Editing a nanobody against a Selenastraceae prefoldin subunit

Target, a prefoldin subunit from Selenastraceae: MAQPGPDKDTQTLLELRNKLEMSSSYLAMVQQQQRRNAVNTRRAQLTLDELQALPESAPMFKIVGKAYFFSPKPELVEGLSSDVQAGRDAAGELLKQHERAEKALRDVQTEITEVVKGSPAAAAAFQKALAGA

Starting nanobody, numbered sequentially along the chain: EVQLQESGGGLVQAGGSLRLSCAASGSISNALSLGWYRQAPGKQREVVAVILIGDVIYYVDSVKGRFTISRDNAKNTVYLQMNSLKPEDTAVYYCNVVRFGFGLVNEWGKGTLVTVSS

Every structure here, and every gain, loss or tie in binding, is a computational estimate rather than a measurement.

The first trial is G54L in CDR2, and predicted affinity is essentially unaltered. The glycine only grazes the target's T113 and K117, whereas leucine rests against T113. Elsewhere, the binder's S33 gains a hydrogen bond to target Q127 while its V47 loses contact with that residue. The changes may simply cancel, and the starting design remains the template.

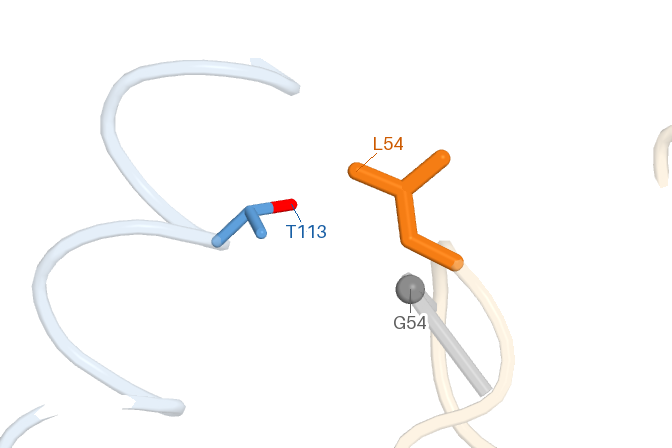
G54L beside target T113, with the old side chain gray, the new one orange and target residues blue, as in all the close-ups. These views use one predicted model apiece and draw its polar contacts as dashes; some don't hold up in repeat predictions, and the text doesn't count them.

Next is L32W in CDR1, which the model suggests hinders recognition of the target. The leucine makes a hydrophobic contact with target L20. With tryptophan the binder cannot be placed reliably, so I can only infer that the double ring is too bulky here. The edit is dropped.

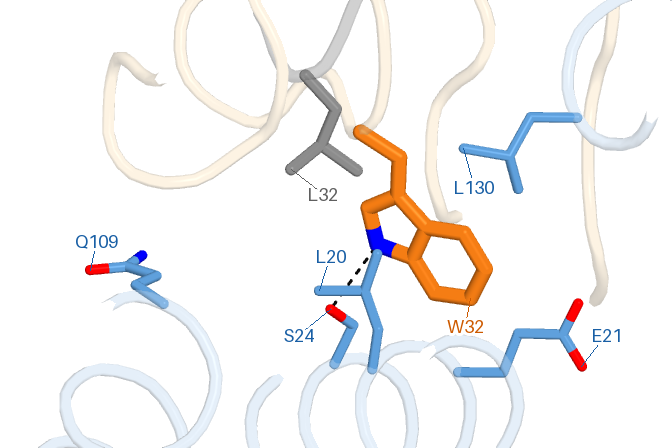
L32W with target L20, E21, S24, Q109 and L130.

For G103M in CDR3, the computed verdict is destabilizing for binding. The glycine's backbone hydrogen-bonds to target S24 and S25, and the variant has no dependable placement. A side chain plausibly keeps the loop from lying so close to the helix, and glycine stays.

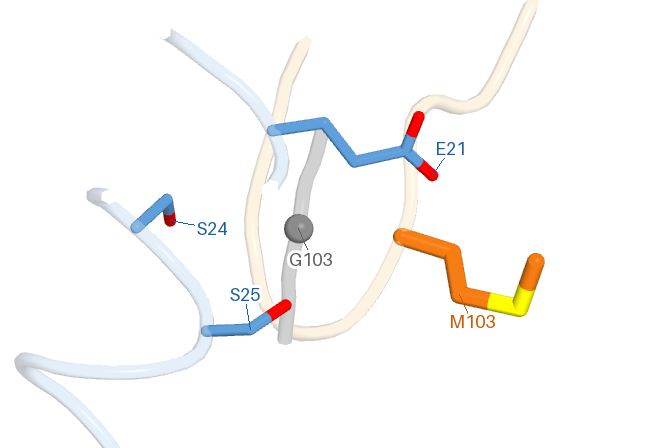
G103M with target E21, S24 and S25.

S33N/I53Y/G54R/F102W leaves the nanobody a much weaker predicted binder. In the template, I53 sits against target Q109 and F126, F102 covers target A28, and S33 and G54 hardly reach the target. All four replacements are larger, so crowding is possible, but the complex is too uncertain to blame any one. None is kept.

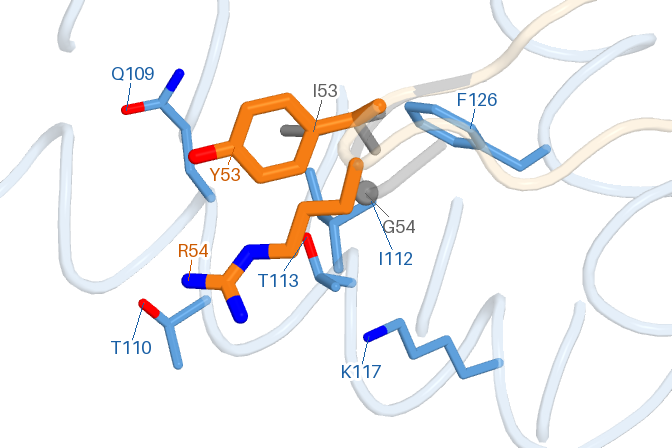
I53Y and G54R overlaid on the template's pose, with target Q109, T110, I112, T113, K117 and F126.

Here L32D sharply lowers predicted binding, and no trustworthy binding mode emerges. Aspartate puts a charge where leucine meets target L20, and burying a carboxylate without a partner is costly. Together with the tryptophan result, this suggests that the position needs a nonpolar side chain of moderate size. The template is unchanged.

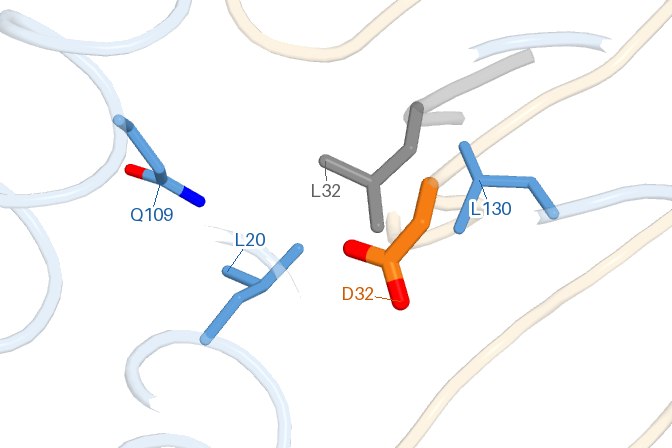
L32D with target L20, Q109 and L130.

With L32N/L52N/Y58F/G103I, predicted affinity is severely compromised. Polar amides replace two leucines, one facing target L20 and the other target A123, F126 and Q127. The binder's Y58, next to target A124, loses its hydroxyl, and the hydrogen-bonding G103 acquires a branched side chain. The model cannot settle on a pose, and with several plausible causes none can be singled out. The set is discarded.

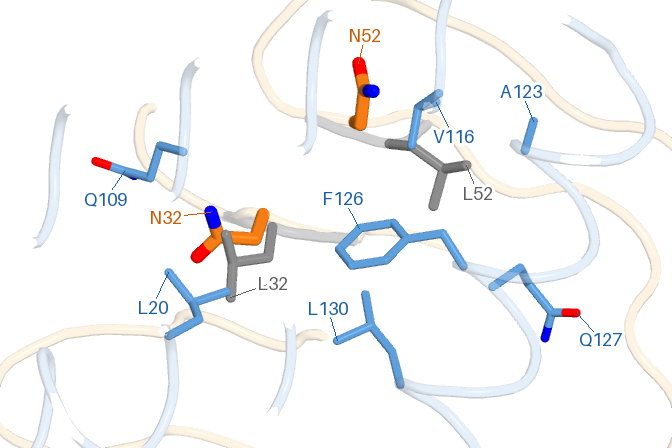
L52N and L32N overlaid on the template's pose, with target L20, Q109, V116, A123, F126, Q127 and L130.

The model suggests that G101L in CDR3 impairs recognition. This glycine makes a backbone hydrogen bond to target S24, and the leucine variant's position on the target is uncertain. Glycine can adopt backbone angles that other residues resist, which may be what this turn requires, and it is retained.

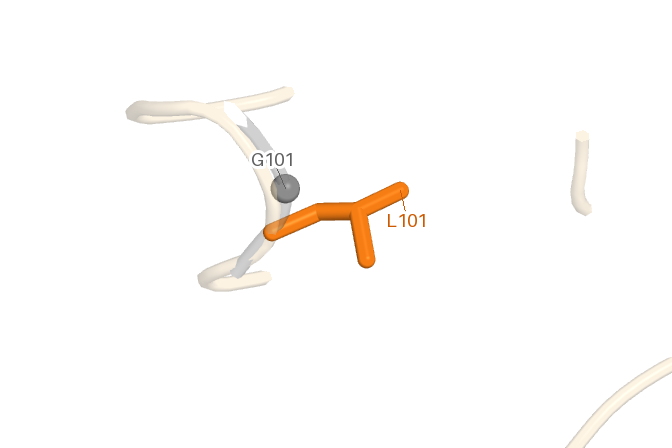
G101L, with no target residue near enough to draw.

For I53M in CDR2, the computed verdict is stabilizing for binding. Isoleucine touches target Q109 and F126, while methionine lies along Q109, I112 and T113. Its longer, flexible side chain probably follows that helix better. The binder also gains hydrogen bonds from S33 to target Q127 and from N106 to the backbone of target L130 and A131, although its V47 loses Q127 and its L52 loses A123 and Q127. This variant becomes the template.

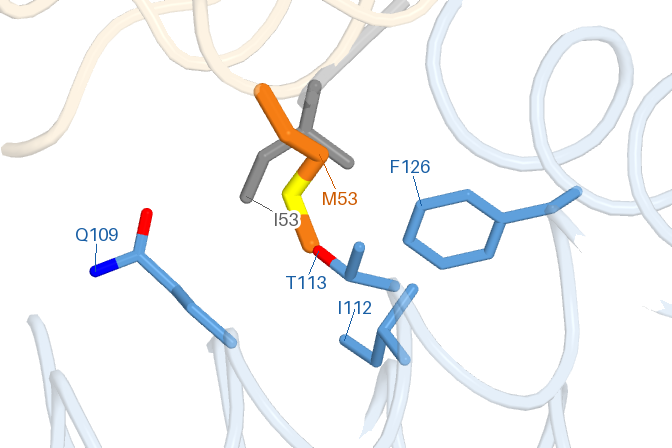
I53M with target Q109, I112, T113 and F126.

G101S leaves the nanobody a far weaker predicted binder, with no reliable pose in which to check the backbone bond to target S24. Since little serine does poorly as well as leucine, bulk alone is an unlikely explanation. A need for glycine's backbone freedom fits both results, and the edit is dropped.

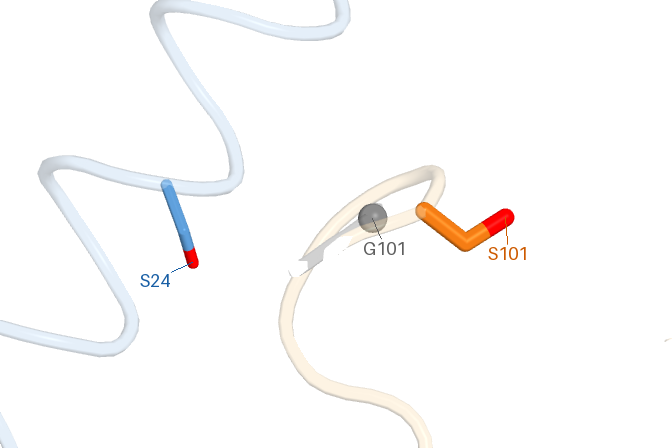
G101S beside target S24.

Here Y58F/N96D/V98L/L104Y greatly lowers predicted binding. In the template, V98 contacts target L130 and L104 contacts target L20 and E21, while N96 skims target Q127 and A131 and Y58 has no consistent partner. The edits reshape two hydrophobic contacts, add a charge and remove a hydroxyl, but no credible complex remains to show which matters. The template stays.

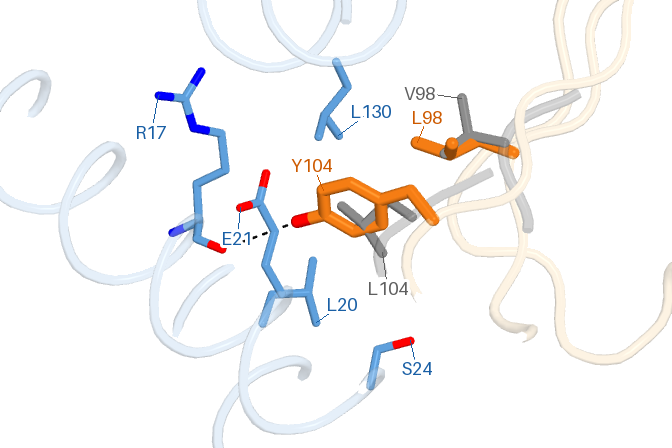
L104Y and V98L with target R17, L20, E21, S24 and L130.

With F100T in CDR3, predicted affinity is improved. Phenylalanine touches target L20, S24, L105 and Q109, and threonine keeps only S24 and L105. Elsewhere, the binder's V47 regains target Q127 and its L52 regains A123 and Q127, while its L32 loses L130, S33 loses the bond to Q127, and L52 loses F126. These contacts do not clearly explain the gain, though a smaller residue may let the loop settle more comfortably. F100T joins I53M in the template.

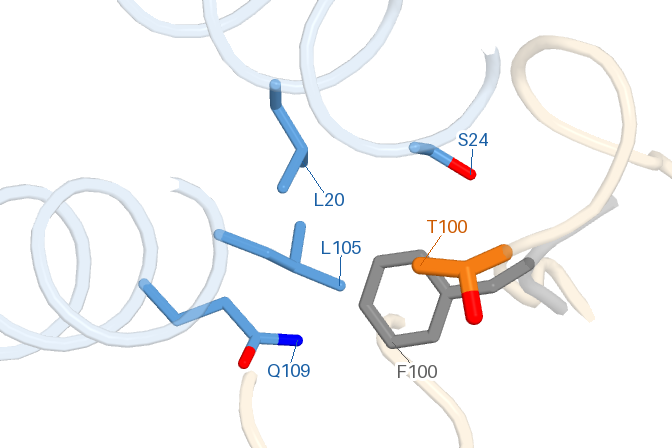
F100T with target L20, S24, L105 and Q109.

The model suggests that M53L/Y58L/T100R/F102G weakens recognition. Methionine, now touching target Q109, I112, T113 and F126, gives way to a leucine that trades Q109 for V116. L58 loses target A124, and R100 loses target S24. Removing the F102 ring gives up its hold on target A28, M29 and Q32. The hydrogen bonds from binder G101 to target S24 and from binder N106 to target A131 also disappear. CDR3 appears to loosen, but the edits cannot be judged separately, and none is kept.

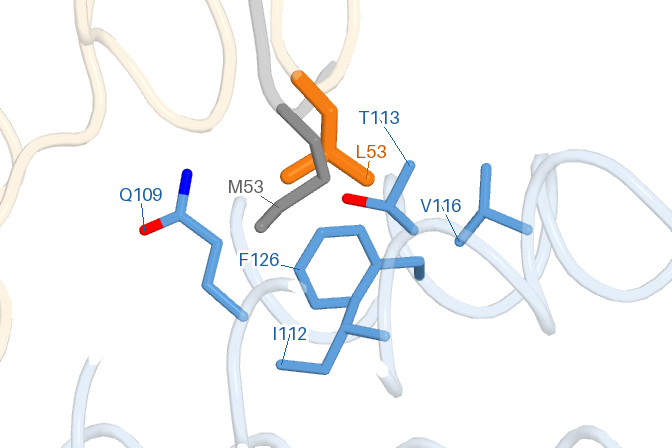
M53L with target Q109, I112, T113, V116 and F126.

For D55V in CDR2, the computed verdict is roughly neutral for binding. Aspartate forms a salt bridge with target K117, and valine leans against the same lysine instead. Exposed salt bridges often contribute little, and lysine's hydrocarbon stem offers a nonpolar contact, which could explain the even trade. The template keeps aspartate.

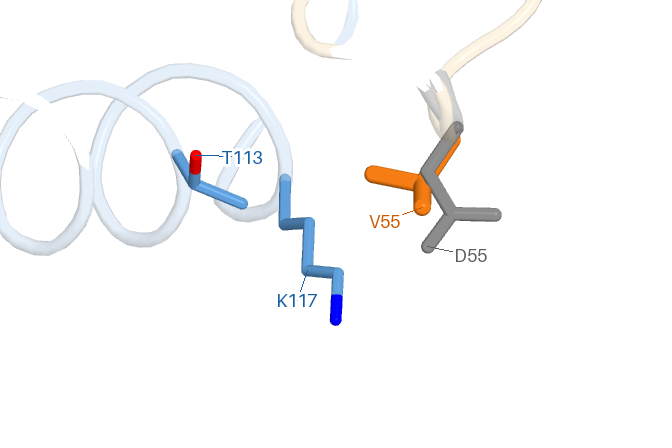
D55V with target T113 and K117.

L32I leaves the nanobody about an equally good predicted binder. Leucine contacts target L20, and isoleucine reaches F126 and L130 as well, while the binder's T100 loses target L105. Unlike tryptophan or aspartate, a similar aliphatic residue seems to suit this hydrophobic patch. The extra contacts bring no clear advantage, so the template is unchanged.

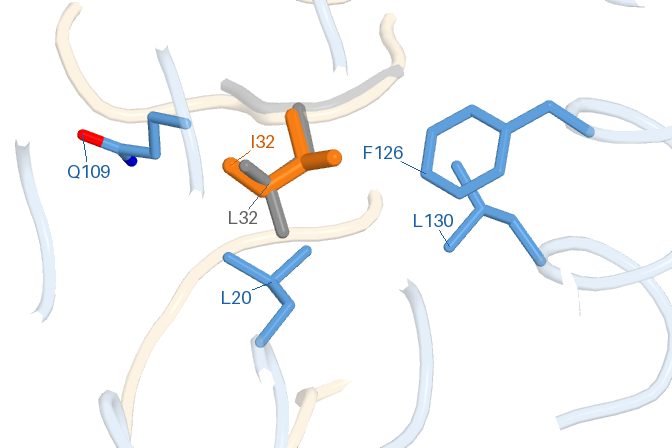
L32I with target L20, Q109, F126 and L130.

Here V56L/Y58F/T100R/L104G lowers predicted binding steeply, and the binder has no convincing placement. In the template, V56 meets target V116 and K117, Y58 meets A123, A124 and Q127, T100 meets S24 and L105, and L104 meets R17, L20 and E21. Glycine at 104 removes a whole hydrophobic side chain, and arginine at 100 adds bulk and charge. Either could hurt, but neither is isolated, and the set is discarded.

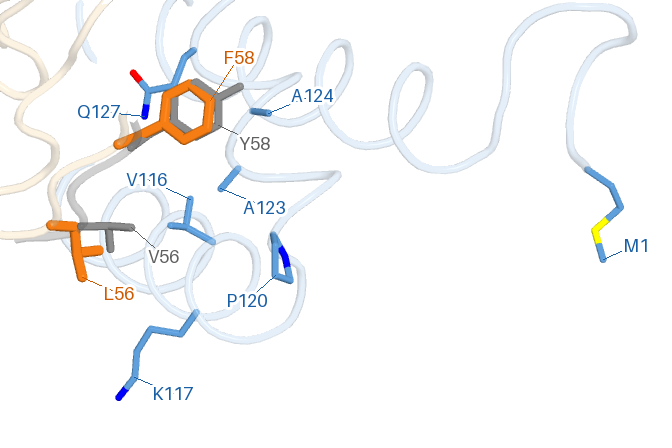
Y58F and V56L with target M1, V116, K117, P120, A123, A124 and Q127.

With N30G/L32I/I57P/V98I, predicted affinity is improved. I32 again extends from target L20 to F126 and L130, and I98 keeps valine's contact with target L130. Positions 30 and 57 have no lasting target contact before or after, so any effect there is presumably on loop shape. The binder's L52 recovers target F126 but loses Q127, and its Y37 and N106 lose their links to target A131. L32I alone was neutral, so the gain seems to need at least one other edit, though which is unknown. All four enter the template.

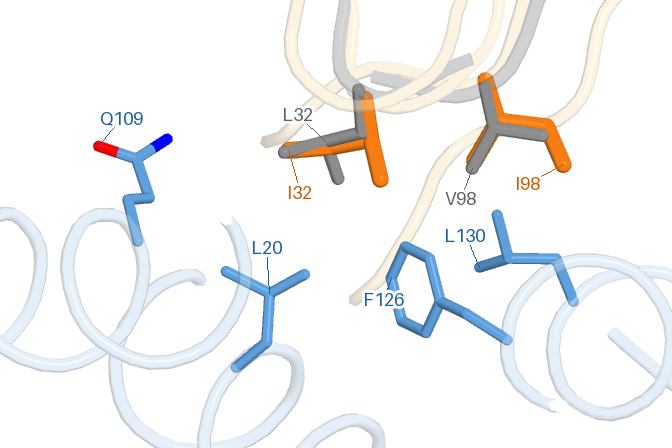
L32I and V98I with target L20, Q109, F126 and L130.

The model suggests that G103Y hinders recognition. The glycine's backbone bonds to target S24 and S25 vanish, and tyrosine finds no stable contact in return. The binder's F102 picks up a backbone bond to target S25 and its Y58 gains A123, but its I32 loses F126 and its D55 loses nonpolar contact with K117. As with methionine, a side chain here seems to prevent the loop's close approach, so glycine stays.

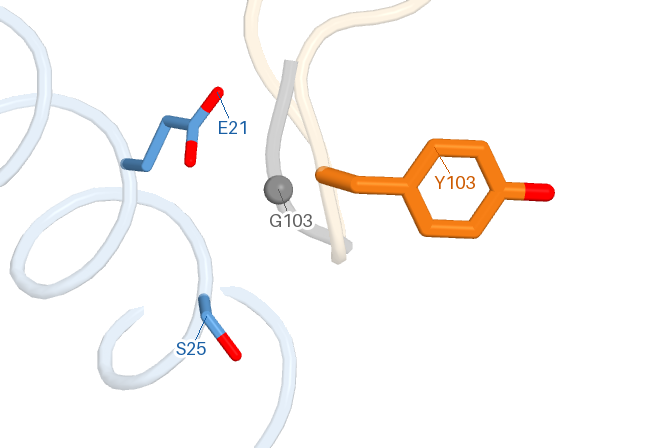
G103Y with target E21 and S25.

The best design overall carries N30G/L32I/I53M/I57P/V98I/F100T. It is predicted to bind far better than the start, with a confidently modelled interface.

Final sequence: EVQLQESGGGLVQAGGSLRLSCAASGSISGAISLGWYRQAPGKQREVVAVILMGDVPYYVDSVKGRFTISRDNAKNTVYLQMNSLKPEDTAVYYCNVIRTGFGLVNEWGKGTLVTVSS

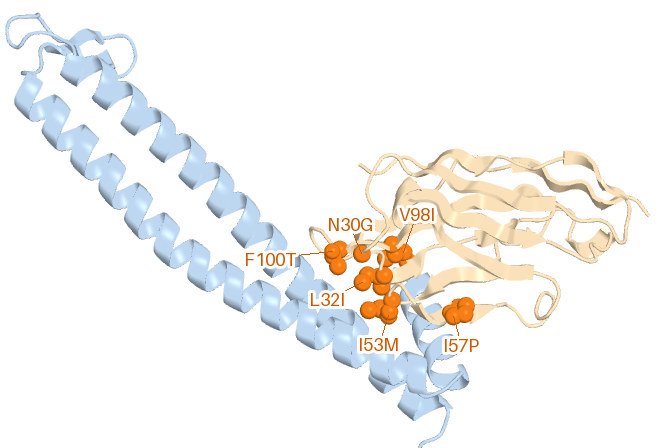
The final complex, with the target pale blue, the binder pale orange and side chains that differ from the start as orange spheres.

On this target, the predictions favor medium-sized nonpolar side chains against the helical patch formed by L20, F126 and L130. Binder position 32 takes leucine or isoleucine, with I98 beside target L130 and L104 against target R17, L20 and E21. In CDR2, methionine is favored over isoleucine at 53, where it spans target Q109, I112, T113 and F126, and L52 and V56 cover neighboring V116. The binder's Y37, V47 and Y58 gather around target Q127, while position 55 accepts either aspartate or valine against target K117.

In CDR3, the predictions favor glycines at 101 and 103, whose backbones hydrogen-bond to target S24 and, for 103, S25. Between them F102 covers target A28, M29 and Q32, and threonine is preferred to phenylalanine at 100. They argue against adding side chains at either glycine, putting a large ring or a negative charge at 32, and assuming that more contacts mean a better design.